# An antibody against Selenoprotein F

The surface this antibody Fv covers on Selenoprotein F from Rhabditida runs from a helix, through a short loop, onto strands bearing lysine and arginine. Neighboring loops add valine and tyrosine side chains. All structures here are computed rather than measured, and every verdict on binding is a prediction drawn from a modeled interface.

Target: MDCRCSANKVEAEHKKYPLAHIEICECNLARFPQVQAFVKSDMVNQWGSHVKVRHVRGTLPTIKLKDVYGETQQTMNIEKWDTDTITEFLNAWIDY

Starting antibody: VH: QVQLKESGPDLVQPSQTLSLTCTVSGFSLTSYALHWVRQPPGKGLEWVGTLTFRGGIIYNSALKSRLSISRDTSKNQVFLKLSSLETEDTAMYYCTRESYGRDNYFYLEYWGQGTSVTVSS VL: DIQMTQTTSSLSASLGDRVTFSCRASQDIDGDVNWYQQKPDGTVKLLIFYASTLQSGVPSRFSGSGSGTDYSLTIANLEQEDFATYFCQQDYGLLLTFGSGTKLEIK

Here is the predicted structure of the unmutated complex.
């Protein structure tokens, strides 16, 4: 997400989702140490089954926001995010 | 040790409201999601709904219009109410606790013994 | 809703046999399948989670496999306590569904 347009998030912040997948690939995860720290620790467990880690070959670190059926509604590249940013994002966007 | 026990009436009439209670021990309802699952005689398991550990509710879409799930965390109880009963609601009703294993995977680990409910005139 | 199909309602087998239970999802569920055993008295027990991971305390004669839409549970060297009904269950989304179950009966 490009933060240079910080005023343009109203519609995305008003809609919340019951489920997110964090997609990673072990093949490149070491290049993203903040994402690695998040998914490999208890930090990721704060939302129970509403935040799930999935291993997708060749992917760059990604959050997919999903409806109750598991259908992807939005996709966010998170490769440059730190653990605090991931936590704050999930707290703001996941509702259950 | 984690335990769940369902309770409620065993015989109810059509058009009435079924009220069931799941009493839990060995864990906090604010830490684990709890599910209701039912099984009609001779048939398979059907998920009824989820009470999330934050107090949210997710309902089976086919039952949503008749279904209410709630909790009292101070009494360690979860409640199921199913209105406008029909004979097809006859089933064994279970409550079960969601747990997670390694690598952020989820499953229904602890199950109550179930309570039998017959809907008959 | 994601449907889980177990087309075989019952299987007959003898002690010592190897049996395989099949389960098909109506869409790719990326391994989000759990397997449960229900004894004749109604007791339900988790066997396998995430398609292939054996739950603690479950005998190693049980195994799970599959990917995409097709999943299976295998029991090697059947024992008396294995005669029960077996359900697959998906949790890909938040609306859980079970297969209709396959009853394993003694031949």
């Amino acid at each position: 997400m490009d933060c240079r347009c910080s005023a343009n998030k109203v519609e995305a912040e008003h809609k919340k989702y019951p489920l997110a997948h964090i997609e990673i690939c072990e093949c490149n995860l070491a290049r993203f140490p903040q994402v690695q720290a998040f998914v490999k620790s208890d930090m990721v467990n704060q939302w129970g089954s509403h935040v799930k880690v999935r291993h997708v070959r060749g992917t760059l670190p990604t959050i997919k926001l999903k409806d109750v059926y598991g259908e992807t509604q939005q996709t966010m590249n998170i490769e440059k995010w730190d653990t605090d940013t991931i936590t704050e994002f999930l707290n703001a966007w996941i509702d259950y | 040790q984690v335990q769940l026990k369902e309770s409620g009436p065993d015989l109810v009439q059509p058009s009435q409201t079924l009220s069931l209670t799941c009493t839990v021990s060995g864990f906090s309802l604010t830490s684990y999601a709890l599910h209701w699952v039912r099984q009609p005689p001779g048939k398979g398991l059907e998920w009824v709904g989820t009470l999330t550990f934050r107090g949210g509710i997710i309902y089976n879409s086919a039952l949503k219009s008749r279904l209410s799930i709630s909790r009292d965390t101070s009494k360690n109880q979860v409640f199921l109410k199913l209105s406008s009963l029909e004979t097809e609601d006859t089933a064994m009703y279970y409550c079960t606790r969601e747990s997670y294993g390694r690598d952020n995977y989820f499953y229904l680990e602890y199950w109550g013994q179930g309570t039998s409910v017959t809907v008959s005139s | 809703d994601i449907q889980m199909t177990q087309t075989t309602s019952s299987l007959s087998a003898s002690l010592g046999d190897r049996v395989t239970f099949s389960c098909r999802a109506s869409q790719d569920i990326d391994g989000d399948v759990n397997w449960y055993q229900q004894k004749p008295d109604g007791t339900v027990k988790l066997l396998i989670f995430y398609a292939s991971t054996l739950q603690s305390g479950v005998p190693s004669r049980f195994s799970g496999s599959g990917s995409g839409t097709d999943y299976s549970l295998t029991i090697a060297n059947l024992e008396q306590e294995d005669f029960a009904t077996y359900f697959c269950q998906q949790d890909y989304g938040l609306l859980l569904t079970f297969g209709s179950g396959t009853k394993l009966e003694i031949k």

Antibody residues take the prefix H: (heavy chain) or L: (light chain), and target residues take none. Numbering is sequential along each chain. Each step mutates the best design so far, called the parent.

## The strands and their flanking loops

Step 1 combines H:R54M, L:D91G and L:Y92R, and scores level with the parent. In CDR-H2, methionine still touches Y96 but loses the arginine's hydrogen bond. In CDR-L3, glycine keeps the backbone hydrogen bond to K52, while L:R92 trades packing against H21 and G70 for a salt bridge with E71. Gains and losses may cancel, and the parent stays.

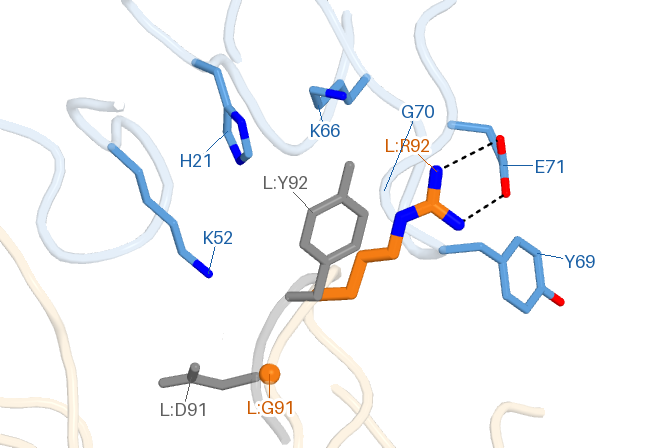
L:Y92R and L:D91G near H21, K52 and E71, with old side chains gray, new ones orange and target residues blue. Here and below, any dashes link polar atoms that lie close in one sampled model; the text follows the consensus of the predictions, so the two can differ.

Step 2, with H:R54V, H:N104W and H:F106T, is expected to give a weaker binder and is dropped. In CDR-H3, H:N104 hydrogen-bonds to N45 and the backbone of V51 and V53. Tryptophan gives up these bonds and reaches I24, V39 and K40, bonding to the V39 backbone. H:T106 keeps S49 but leaves G48 and K52, and H:V54 loses the bond to Y96. Any of these losses could contribute.

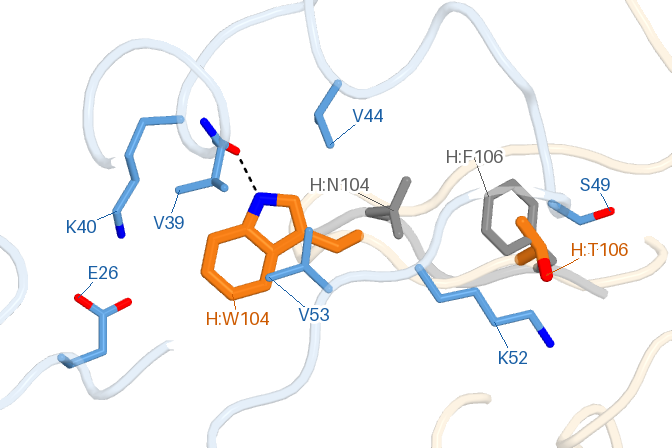
H:N104W and H:F106T with V39, K40, S49 and V53.

Step 3 makes L:L94M alone, with no clear change in predicted binding. Methionine loses P18 but, like leucine, lies against L19, H50 and V68 and pairs its backbone with V68. Either hydrophobic side chain seems to suit this patch, and the parent keeps leucine.

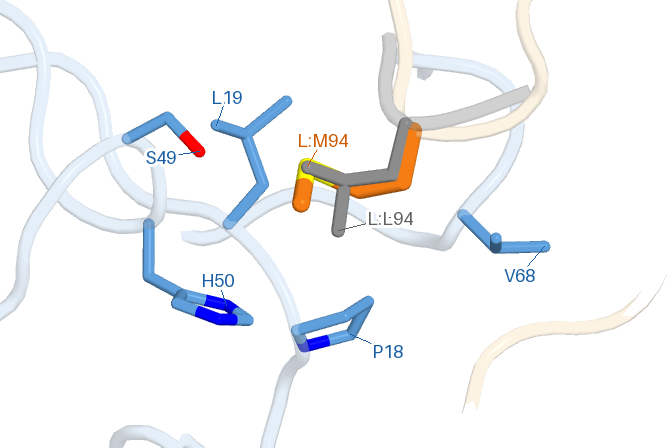
L:L94M among P18, L19, H50 and V68.

H:T52A, in step 4, scores about the same and is not kept. Alanine touches Y96 as threonine does, suggesting that the hydroxyl adds little.

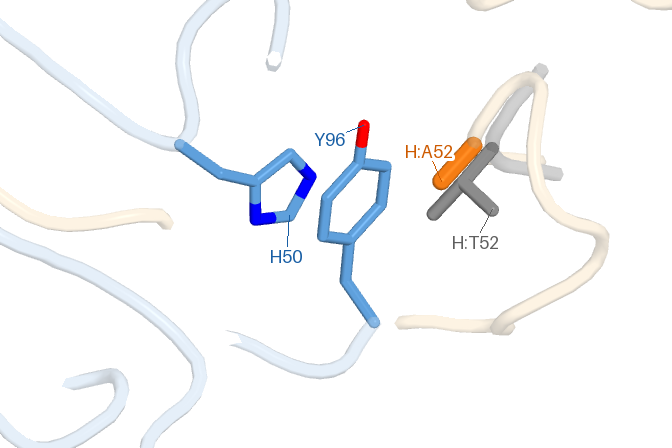
H:T52A beside H50 and Y96.

Step 5 brings H:N104S, H:Y105A and L:G93L, and ties with the parent, which stays. Serine keeps the V53 backbone bond but loses those to N45 and V51, and alanine removes a ring that only grazes the target. L:L93 meets Y69, while L:L94 loses its backbone bond to V68. New salt bridges from L:D32 and L:D91 to K52 may offset the losses.

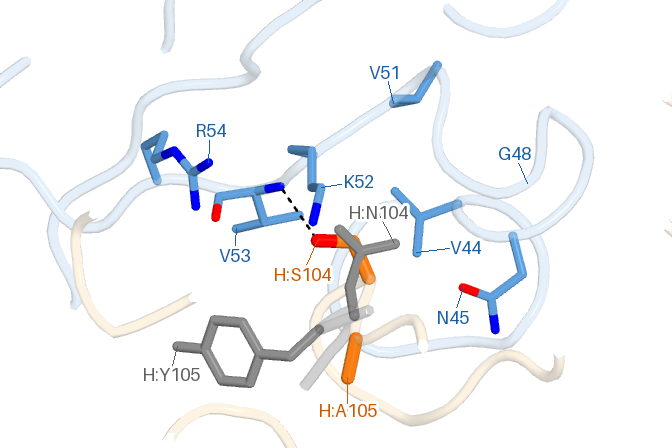
H:N104S and H:Y105A with N45, V51, V53 and R54.

Step 6 joins H:F53Y, L:G93N and L:L94M, and scores above the parent. Tyrosine stays against W47 and G48, leaves Y96 and hydrogen-bonds to the G48 backbone. Asparagine replaces a barely engaged glycine, resting on Y69 and bonding to its backbone. L:M94 keeps the leucine's contacts, and L:D32 and L:D91 gain salt bridges to K52. Since L:L94M alone is neutral, the new polar contacts are the likelier cause. All three mutations carry forward.

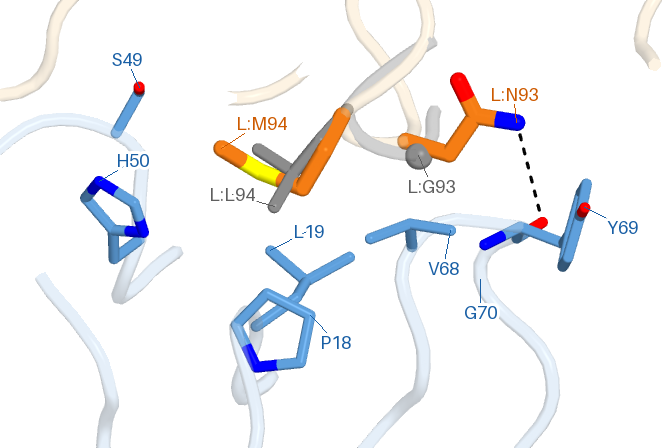
L:L94M and L:G93N with L19, H50, V68 and Y69.

## The basic patch and the target's C-terminal end

With H:I58P, L:D30M and L:L95F, step 7 scores below the parent and is discarded. In CDR-L1, methionine replaces a salt bridge to R54 with simple packing. L:F95 touches V68 and Y69 as leucine does, and proline removes a faint contact with H50. The lost charge may matter, or proline may strain CDR-H2, but the step cannot separate them.

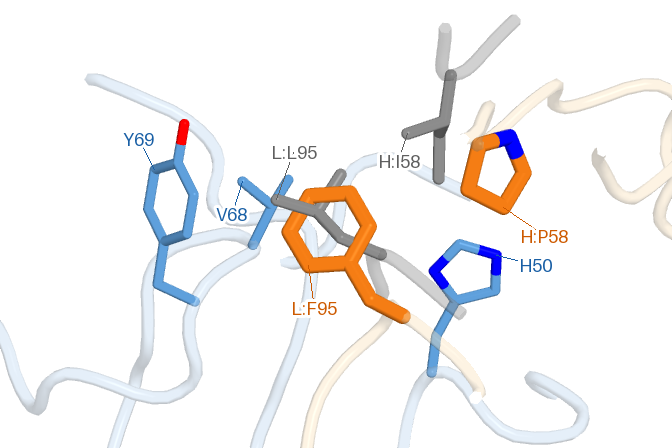
L:L95F and H:I58P with H50, V68 and Y69.

Step 8 makes H:R54V, H:Y100I and L:D32N, and the design is expected to be a far weaker binder. L:D32 forms salt bridges with both K52 and R54, whereas neutral asparagine hardly reaches R54. The bridge from L:D91 to K52 also disappears, as does the hydrogen bond from H:R54 to Y96. Isoleucine keeps N45 and adds G48. The combined loss of polar contacts plausibly explains the fall, and the parent stays.

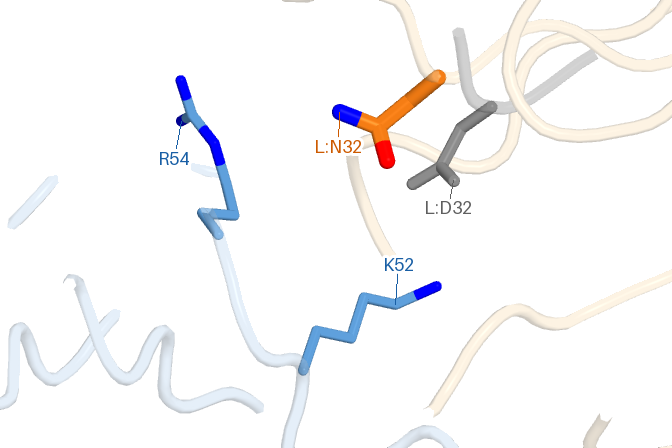
L:D32N beside K52 and R54.

Step 9, H:T52G, leaves predicted binding about where it is. Glycine largely releases H50, while H:Y53 and the H:R54 backbone gain contacts with Y96. As with alanine, the threonine side chain appears dispensable, though the parent retains it.

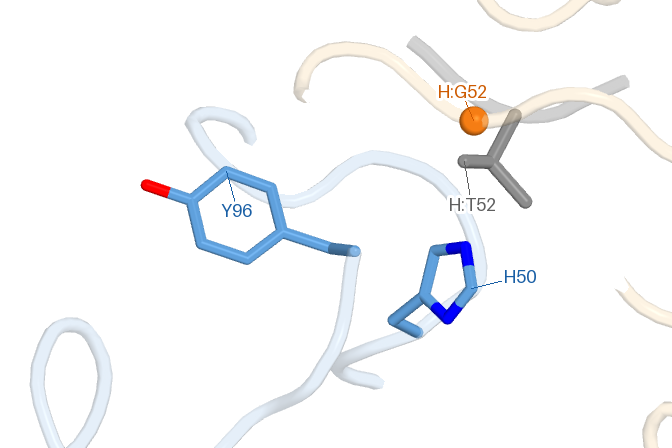
H:T52G beside H50 and Y96.

## The helix end and the S49 loop

In step 10, L:D91F alone scores above the parent and is adopted. The backbone bond to K52 survives, and the ring settles against S49. The aspartate's salt bridge to K52 goes, along with that from L:D30 to R54. Because L:D32 still pairs with both basic residues, added packing may be worth more here than a second carboxylate, which is costly to strip of water.

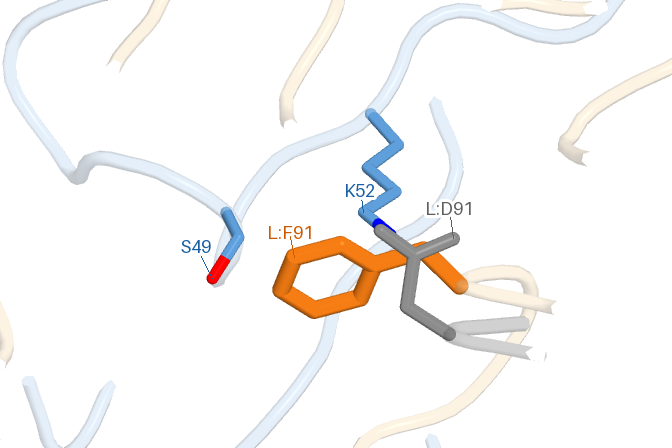
L:D91F with S49 and K52.

Step 11 combines H:Y53M, H:Y100R and L:D32N, and scores on a par with the parent, so none is kept. Methionine holds W47 and exchanges G48 for Y96, while arginine only brushes N45 and Q46. L:N32 loses both salt bridges, but L:D30 regains one with R54, which may compensate. The contacts do not fully explain the contrast with step 8, and the cost of L:D32N may depend on its neighbors.

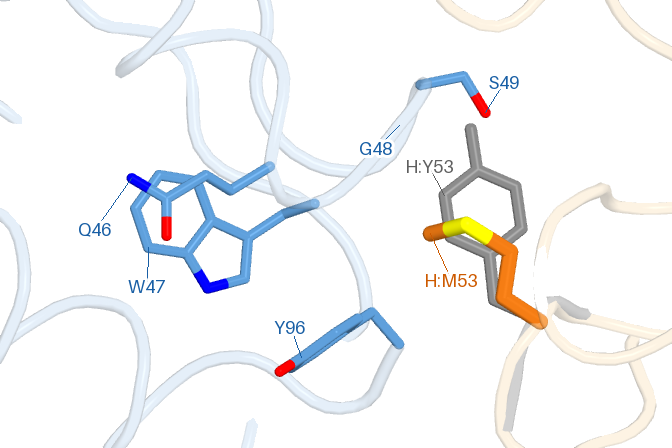
H:Y53M with W47, G48 and Y96.

H:N104Q, the sole mutation of step 12, is expected to make a weaker binder and is rejected. Asparagine sits against V44 and V53, with hydrogen bonds to N45 in the helix and to V51 and V53 in the strand. Glutamine retains only V44 and the V51 bond. Its extra methylene probably pushes the amide out of register. A tight site would also fit the results with tryptophan and serine, though those come with other mutations.

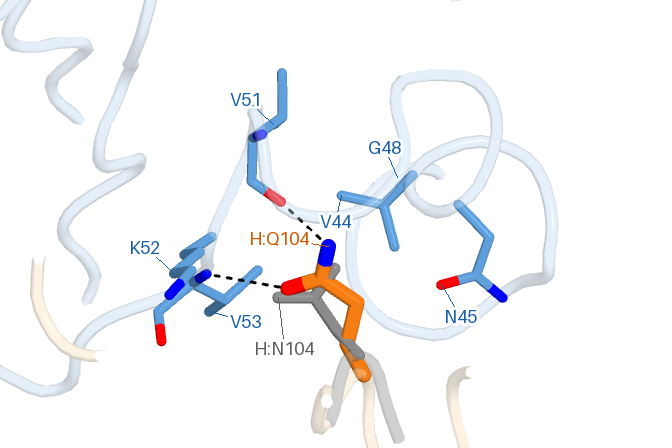
H:N104Q among V44, N45, V51 and V53.

## The surface between H21 and Y69

Step 13 introduces H:Y53I, H:G101T and L:Y92W, and the result is expected to be a stronger binder. H:T101 gains a backbone hydrogen bond to N45, perhaps because threonine restricts a loop that glycine leaves flexible. Tryptophan keeps the backbone bonds to H21 and R54 and packs against H21 and G70, where tyrosine covers H21 and R54. Isoleucine mostly withdraws from W47 and G48. No single mutation can be credited, and all three enter the parent.

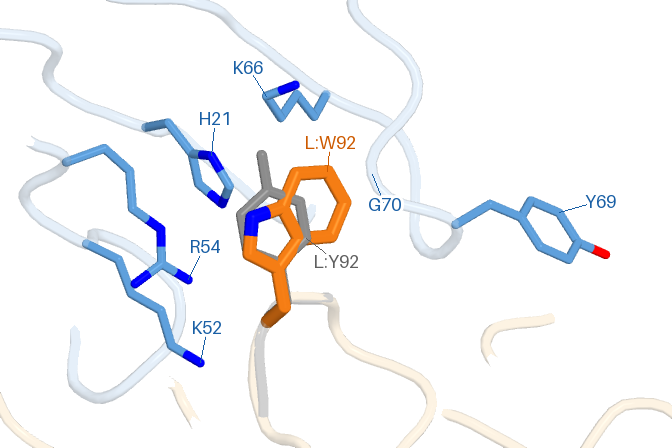
L:Y92W with H21, R54 and G70.

Step 14 makes L:W92L and scores much like the parent. Leucine only skims the strands and loses both backbone bonds, while L:D30 recovers its salt bridge to R54. Tryptophan stays, but its ring seems inessential to the preceding gain.

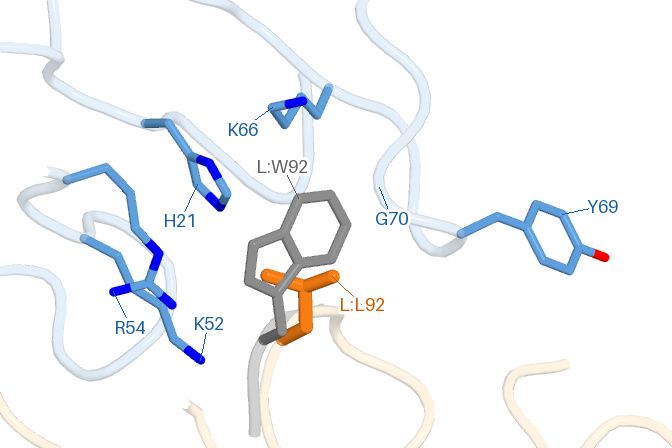
L:W92L with H21, K52 and R54.

Step 15, with L:D32L, L:F91I and L:N93Y, scores far below the parent and is dropped. Leucine cannot pair with the charges of K52 and R54, isoleucine loses S49, and tyrosine covers Y69 and G70 without the asparagine's hydrogen bond. In the heavy chain, H:E98 loses its bond to the S49 backbone, and H:N104 those to N45 and V53. The disruption appears to spread across both chains.

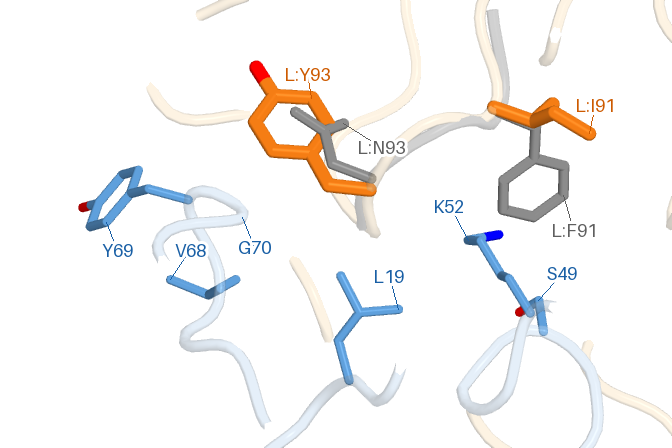
L:N93Y and L:F91I with S49, K52, Y69 and G70.

## The interface as a whole

The best design comes from step 13 and scores far above the start. It carries H:F53I, H:G101T, L:D91F, L:Y92W, L:G93N and L:L94M, and its interface is predicted with confidence.

Final antibody: VH: QVQLKESGPDLVQPSQTLSLTCTVSGFSLTSYALHWVRQPPGKGLEWVGTLTIRGGIIYNSALKSRLSISRDTSKNQVFLKLSSLETEDTAMYYCTRESYTRDNYFYLEYWGQGTSVTVSS VL: DIQMTQTTSSLSASLGDRVTFSCRASQDIDGDVNWYQQKPDGTVKLLIFYASTLQSGVPSRFSGSGSGTDYSLTIANLEQEDFATYFCQQFWNMLLTFGSGTKLEIK

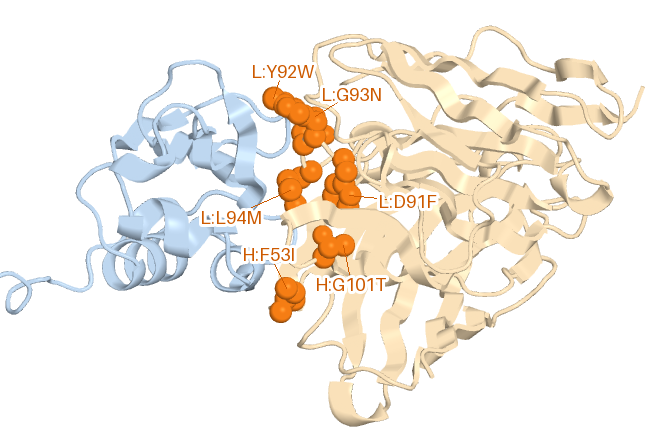
The final complex, with the target pale blue, the antibody pale orange and side chains that differ from the start as orange spheres.

The predictions favor a binder that hydrogen-bonds to the target's exposed backbone through CDR-H3 and CDR-L3 and packs around those bonds. The clearest preferences are a compact asparagine at H:104, between helix and strand, and phenylalanine over aspartate at L:91, against S49. Combined mutations give less direct support to asparagine at L:93, threonine at H:101 and an acidic CDR-L1 residue facing the basic patch of K52 and R54. L:94 accepts leucine or methionine, and H:52, H:53 and L:92 tolerate varied side chains.

The predictions argue against enlarging H:104 or stripping several polar contacts at once, especially around K52 and R54. Valine at H:54 also deserves caution, since it appears only in designs expected to bind more weakly, though it is never tested alone.